# A minibinder for an HTH cro/C1-type domain-containing protein

Target sequence: MPIAVDIDVMLARRKMSVGELADRVGITPANLAVLKNGRAKAVRFATLAALCEVLDCQPGDLLRWEAEGVVEEDDTPRAGMNASGTAGP

Starting binder, 76 residues: SSSSKMSFNELLEIVVESEDPDPFFEEIYRRAGSSEKKSKLRKLFREYMETSEEEGLEPDYISLDYLPKILAIINS

The two are predicted to dock like this:
Amino acid sequence: MPIAVDIDVMLARRKMSVGELADRVGITPANLAVLKNGRAKAVRFATLAALCEVLDCQPGDLLRWEAEGVVEEDDTPRAGMNASGTAGP
Amino acid sequence: SSSSKMSFNELLEIVVESEDPDPFFEEIYRRAGSSEKKSKLRKLFREYMETSEEEGLEPDYISLDYLPKILAIINS
Repeated sequence: MPIAVDIDVMLARRKMSVGELADRVGITPANLAVLKNGRAKAVRFATLAALCEVLDCQPGDLLRWEAEGVVEEDDTPRAGMNASGTAGP
Repeated sequence: SSSSKMSFNELLEIVVESEDPDPFFEEIYRRAGSSEKKSKLRKLFREYMETSEEEGLEPDYISLDYLPKILAIINS
């Protein structure tokens, strides 16, 4: 279950280029592209904080764990939901 | 545990607020609550540091794959 990266959404909302974001954050455009395309294995603590500052957003706007929202196969991660997943509000 | 659990977004907020690995590690330890969870986290962080060194990453990186693993331990 990979971590989804939503930096493209924020670039569009702020009408900011990859190059401008990379410059303001202090990384190369190539490294930013790796991150925004979901190819990065890791991110520097300071880079994530700077992304949030420059894009005026929360870190949850940039990174999302898709498995947290997908519980179809999980038996008990939150409240004993089983294979039907969403049946128990 | 049995009441509420840390969300991925909450973990990310700790990453941003910590700005560095040491404060991040300390806060995650504090949130663990039990010595068993702290022991599992210590092992995970050791693996993280070893893997980062092998990949040439400085210790001020957070591996994206480790975030769900941290949550699993905290929420176990």

The site on this HTH cro/C1-type domain-containing protein centred on a strand running from Ala42 to Arg44. Beside it lay a hydrophobic surface made of Phe45, Leu48, Ala49, Pro59 and Leu63, extending to Ile3 and Trp65. The starting binder paired a short strand with the target's and covered the hydrophobic surface with its helices.

All structures and effects described here are a model's predictions, plausible but untested by experiment. Each round edited the parent, meaning the best design up to that point.

## The first two helices and the hydrophobic surface

Round 1 changed phenylalanine 8 to leucine in helix 1, and the predicted effect was negative. Phe8 had rested against target Ile3, Leu63, Arg64 and Trp65, with a backbone hydrogen bond to target Glu68. Leucine lost both Leu63 and that bond, suggesting that it takes a ring's breadth to span this patch.

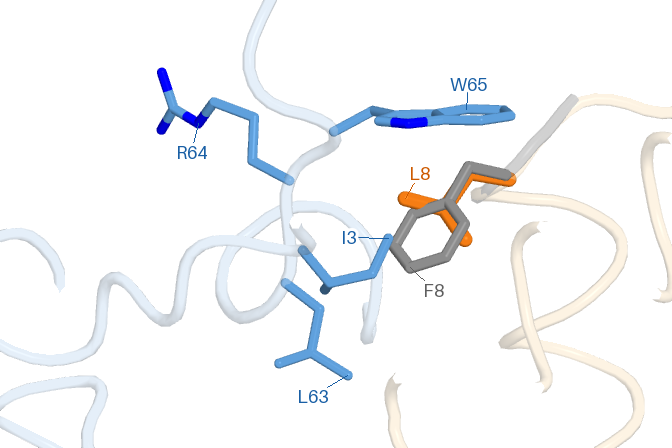
Phenylalanine 8 to leucine beside target Ile3, Leu63, Arg64 and Trp65, with the old binder overlaid on the new pose, the old side chain gray, the new orange and target residues blue. Here and below, any dashes link polar atoms that lie close in one sampled model; some don't hold up in repeat predictions, and the text doesn't count them.

In round 2, phenylalanine 24 to alanine in helix 2 weakened the modelled interaction. Alanine still touched target Phe45, and binder Phe25 and Glu19 picked up contacts with target Phe45 and Ala49, respectively. These apparently could not replace the packing of one aromatic ring against the other.

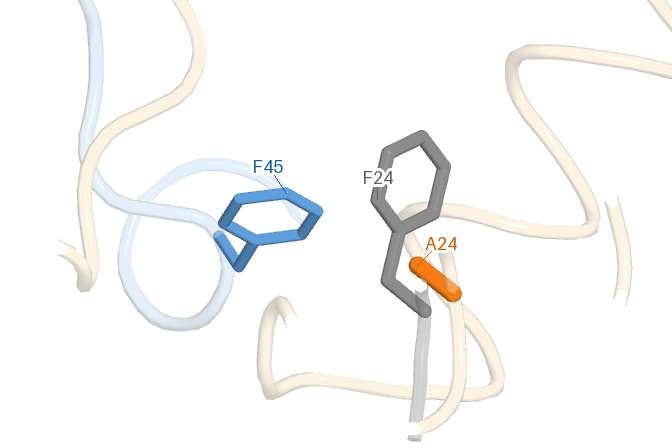
Phenylalanine 24 to alanine, next to target Phe45.

Round 3 combined leucine 12 to serine with glutamate 13 to leucine in helix 1, and the result was expected to be a much weaker binder. Ser12 kept target Pro59 but lost target Leu63, while Leu13 settled against Pro59, which the glutamate had only grazed. A small polar group facing a hydrophobic surface is the likelier culprit, although the edits were not separated.

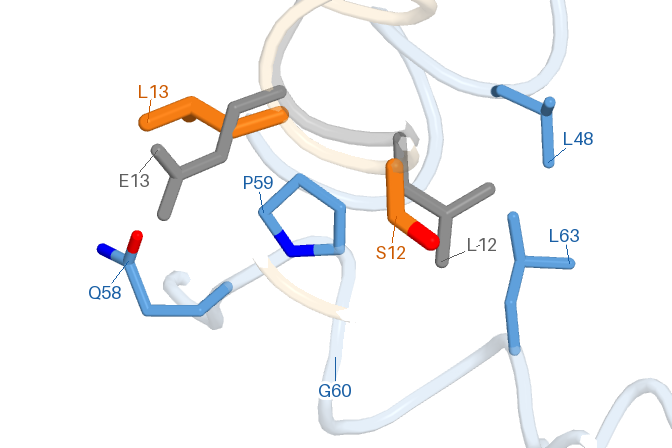
Leucine 12 to serine and glutamate 13 to leucine, around target Leu48, Pro59 and Leu63.

Glutamate 19 to valine, in the loop after helix 1, was predicted to be harmless in round 4, but offered no advantage and was not kept. The glutamate had brushed target Phe45 and Ala46. Valine made fuller contact with Ala46, while binder Leu64 lost its packing against target Lys41, so the two changes may have cancelled.

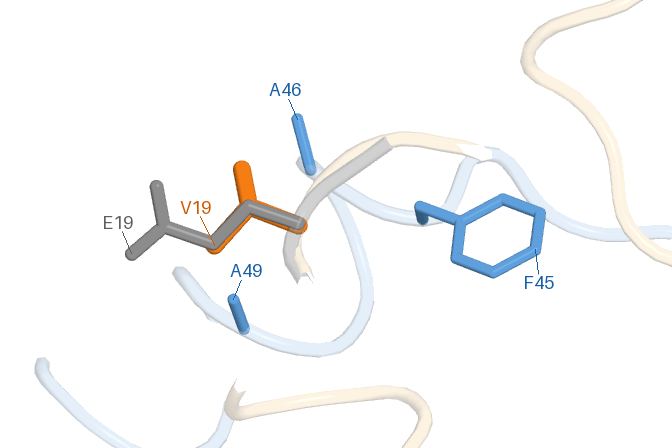
Glutamate 19 to valine, with target Phe45, Ala46 and Ala49.

With leucine 12 to isoleucine in round 5, the modelled interaction got weaker. Isoleucine still met target Pro59 and Leu63, and binder Glu13 even gained contact with Pro59, so the contacts do not explain the loss. Branching close to the backbone may fit this helical position less well.

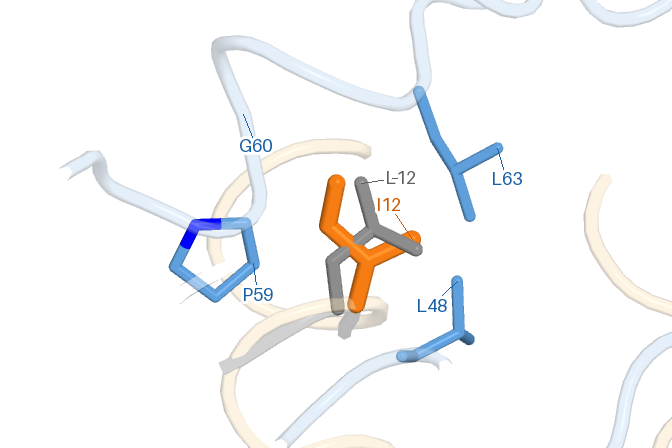
Leucine 12 to isoleucine, among target Leu48, Pro59, Gly60 and Leu63.

## The margins, near target Trp65, Phe45 and Glu68

Round 6 changed alanine 72 to leucine in helix 4, which was predicted to be helpful. Alanine had made no lasting contact with the target, whereas leucine reached target Trp65, joining binder Phe8, Pro68 and Leu71. The longer side chain presumably buried more of the broad indole ring. This design became the parent.

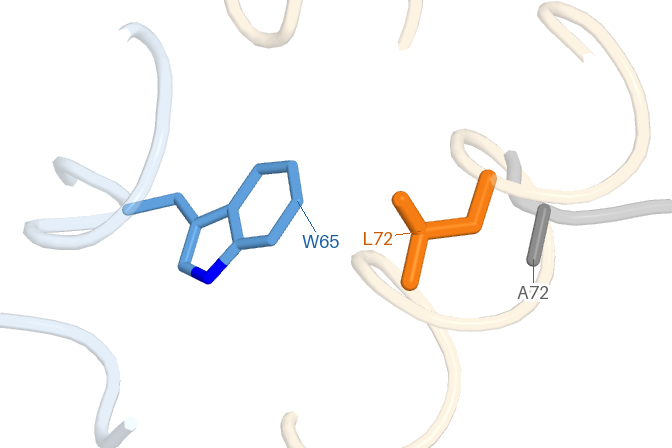
Alanine 72 to leucine, beside target Trp65.

In round 7, proline 21 to alanine in helix 2 strengthened the modelled interaction and was carried forward. Proline had leaned on target Phe45, which alanine hardly reached. Elsewhere, however, binder Val15 gained target Leu48, binder Ser18 gained target Phe45, and binder Leu57 gained target Ala42. Removing the rigid proline may have let the binder settle more closely over the site.

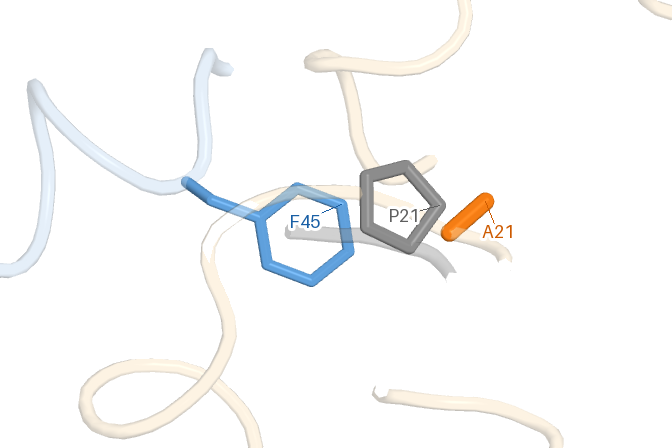
Proline 21 to alanine, beside target Phe45.

Round 8 paired serine 7 to threonine, just before helix 1, with serine 76 to glutamine at the C terminus, and the predicted effect was positive. Residue 7 only skimmed target Glu68 before and after, and residue 76 had no stable target contact in either form. Binder Glu13 came to rest on target Pro59, but the edited residues' own contacts explain little, and neither can take the credit alone. Both edits entered the parent.

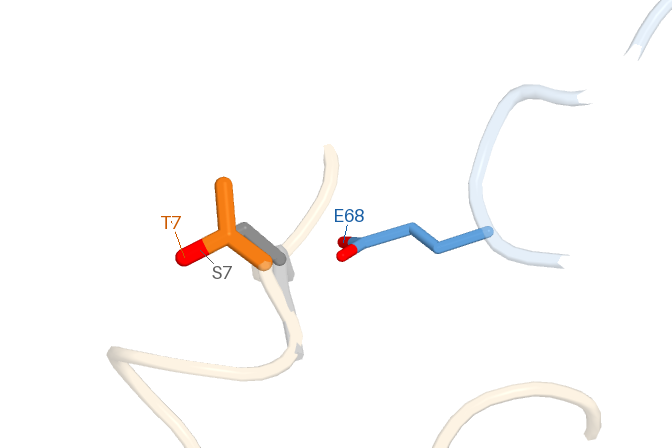
Serine 7 to threonine, near target Glu68.

## The paired strands and the surroundings of target Phe45

Tyrosine 61 to alanine, in the binder's strand, was predicted to be harmful in round 9. The tyrosine had lain along target Ala42, Val43 and Arg44 and hydrogen-bonded to the arginine. Alanine kept only some packing with Arg44, and a new salt bridge from binder Glu58 to that residue evidently did not compensate. Helix 1 also loosened, as binder Asn9 lost its packing and hydrogen bond with target Gly60, and binder Glu13 left target Pro59.

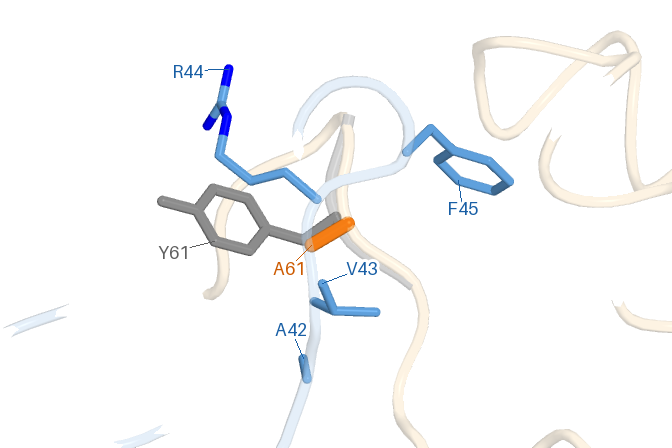
Tyrosine 61 to alanine, along target Ala42, Val43, Arg44 and Phe45.

Round 10 changed serine 18 to alanine in the loop after helix 1, giving a design expected to be a weaker binder. Both residues touched target Phe45, but the contacts of binder Asn9 and Glu13 with target Gly60 and Pro59 disappeared. The serine hydroxyl may help shape the loop and so position the helix.

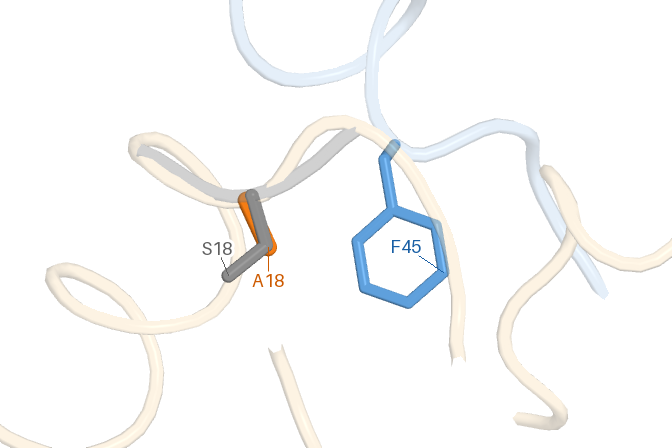
Serine 18 to alanine, next to target Phe45.

In round 11, phenylalanine 24 to arginine in helix 2 came with aspartate 65 to arginine in helix 4, and the predicted effect was strongly negative. In the parent, Phe24 had sat against target Phe45, and Asp65 had just reached target Lys41. The variant could not be placed reliably on the target, so its contacts are unknown. A charge in the hydrophobic cluster and an arginine near a lysine could each be unfavourable.

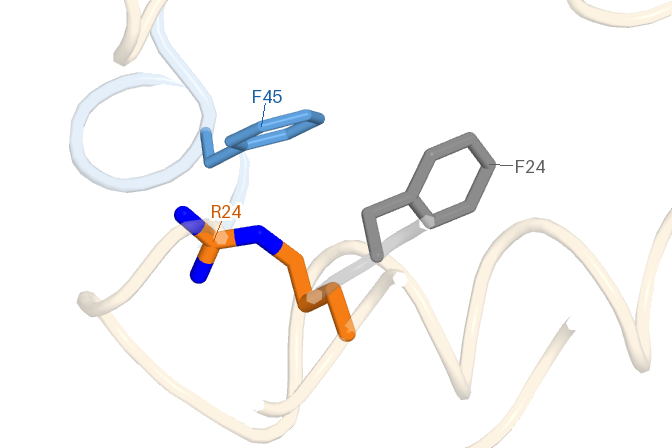
Phenylalanine 24 to arginine, with target Phe45.

Round 12 enlarged two strand residues, tyrosine 61 to tryptophan and isoleucine 62 to phenylalanine, and the modelled interaction got weaker. Trp61 covered the same target residues but lacked the hydrogen bond to target Arg44. Phe62 kept the backbone bond to target Val43 and extended its packing from target Val43 and Phe45 to Arg44 and Leu48, while binder Asp60 stopped packing against Arg44. The extra bulk may have disturbed the arrangement around that arginine.

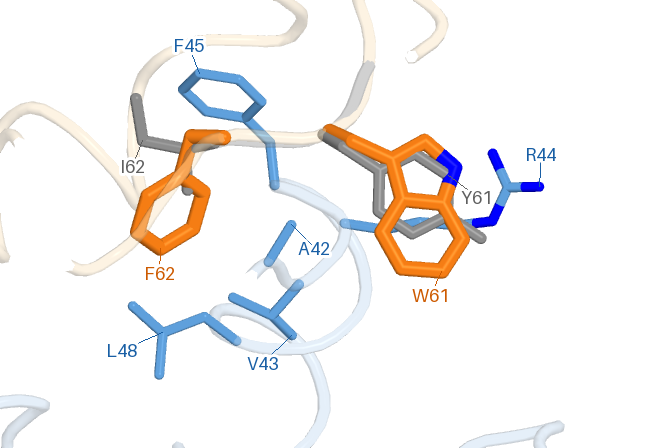
Tyrosine 61 to tryptophan and isoleucine 62 to phenylalanine, with target Ala42 through Phe45 and Leu48.

Leucine 57 to phenylalanine and aspartate 60 to tyrosine, both in the loop before the strand, were together predicted to be harmful in round 13. Residue 57 still met target Ala42. Tyr60 retained the backbone hydrogen bond to target Phe45 but gave up the aspartate's packing and salt bridge with target Arg44. That loss plausibly outweighed a new contact between binder Ala21 and target Phe45, though Phe57 may also have contributed.

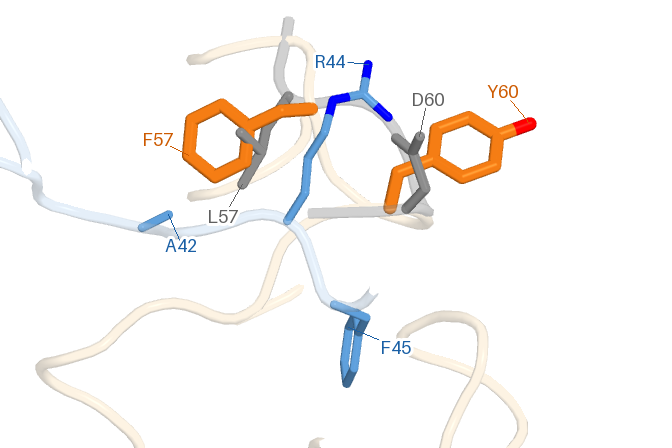
Leucine 57 to phenylalanine and aspartate 60 to tyrosine, near target Ala42, Arg44 and Phe45.

## Helix 4 and target Trp65

Round 14 changed leucine 72 to isoleucine, and the predicted effect was about neutral. Either side chain reached target Trp65, suggesting that hydrophobic reach matters more here than exact shape. The parent kept its leucine.

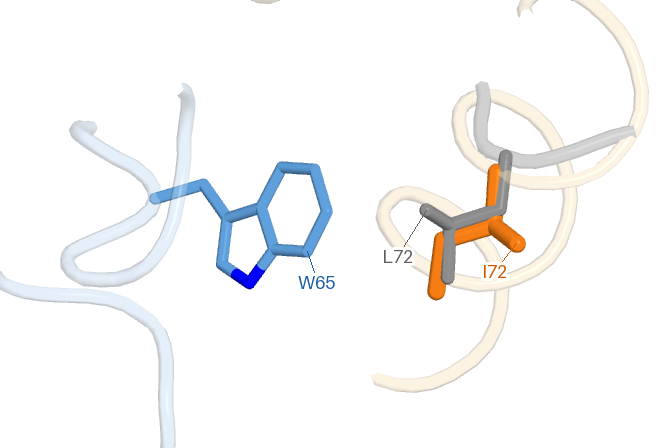
Leucine 72 to isoleucine, beside target Trp65.

## Along target Val43 and Arg44

After isoleucine 62 to leucine in round 15, the design was expected to be a weaker binder. The strand's backbone bond to target Val43 survived, as did packing with target Phe45, but the side chain no longer rested on Val43. Binder Asn9 and Glu13 also lost their target contacts. Beta-branched residues generally suit strands, and isoleucine's branch probably filled the space beside the valine.

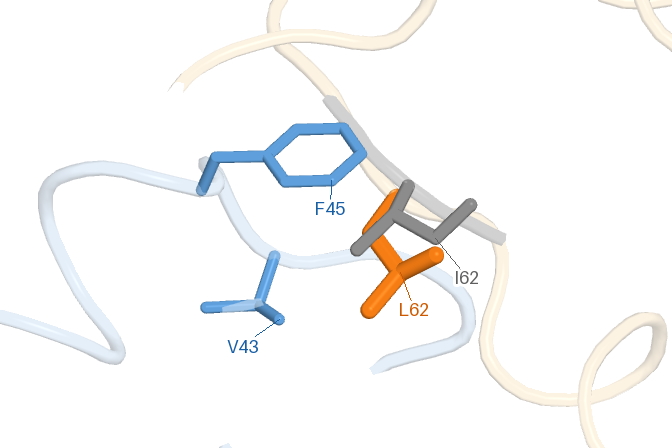
Isoleucine 62 to leucine, with target Val43 and Phe45.

Round 16 combined aspartate 60 to asparagine with isoleucine 62 to methionine, and the modelled interaction got far weaker. Both backbone bonds remained, but neutral Asn60 lost the salt bridge and packing with target Arg44, and Met62 lost the packing with target Val43. Binder Asn9 and Glu13 again came away. The two edits' shares are unknown, but backbone pairing alone seemed insufficient.

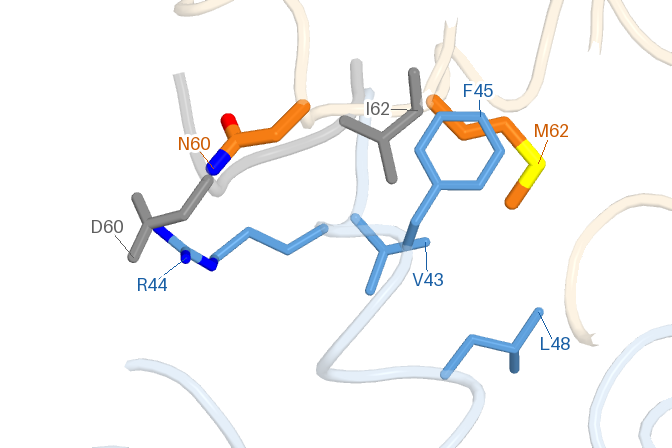
Aspartate 60 to asparagine and isoleucine 62 to methionine, with target Val43, Arg44, Phe45 and Leu48.

In round 17, aspartate 60 to glutamate was predicted to be harmful. Glutamate preserved the charge and the backbone bond to target Phe45, yet lost both salt bridge and packing with target Arg44. The contacts of binder Asn9 and Glu13 went too. One extra methylene apparently put the carboxylate out of position.

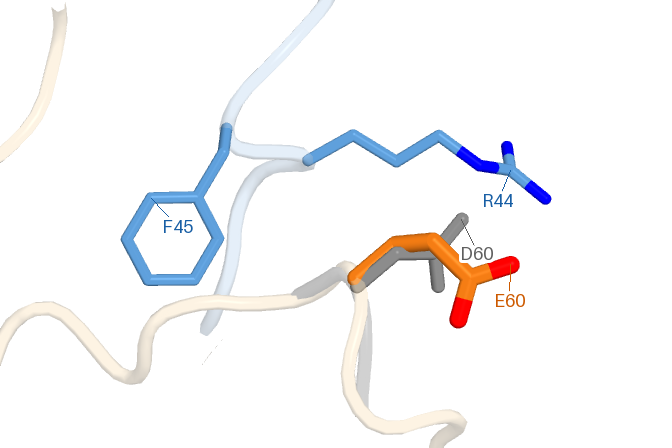
Aspartate 60 to glutamate, beside target Arg44 and Phe45.

## The whole interface

The best design came from round 8 and was expected to be a much stronger binder than the start. It carried serine 7 to threonine, proline 21 to alanine, alanine 72 to leucine and serine 76 to glutamine, and its interface was predicted with confidence.

Final sequence: SSSSKMTFNELLEIVVESEDADPFFEEIYRRAGSSEKKSKLRKLFREYMETSEEEGLEPDYISLDYLPKILLIINQ

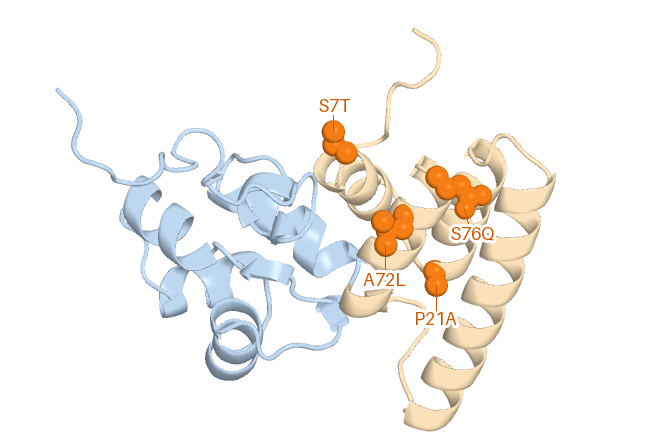
The final complex, with the target pale blue, the binder pale orange and side chains that differ from the start as orange spheres.

Against this target, the predictions favor strand pairing backed by closely fitted side chains. On the binder, that means a short acid, Asp60, facing target Arg44; an aromatic hydrogen-bonding residue, Tyr61, along the target strand; and beta-branched Ile62 against target Val43 and Phe45.

Over the hydrophobic surface, they favor aromatic rings at binder positions 8 and 24, leucine at 12, and leucine or isoleucine at 72 to reach target Trp65. Near target Phe45, they prefer serine to alanine at binder position 18, and alanine to proline at 21. Binder Val15, Val16, Leu64, Pro68 and Leu71 also carried contacts but were never varied.

The changes to avoid, by these predictions, are shrinking the aromatic anchors, putting polar or charged groups into the hydrophobic cluster, crowding the strand and giving up the salt bridge. At binder positions 12, 60 and 62, even a close chemical relative weakened the modelled interaction.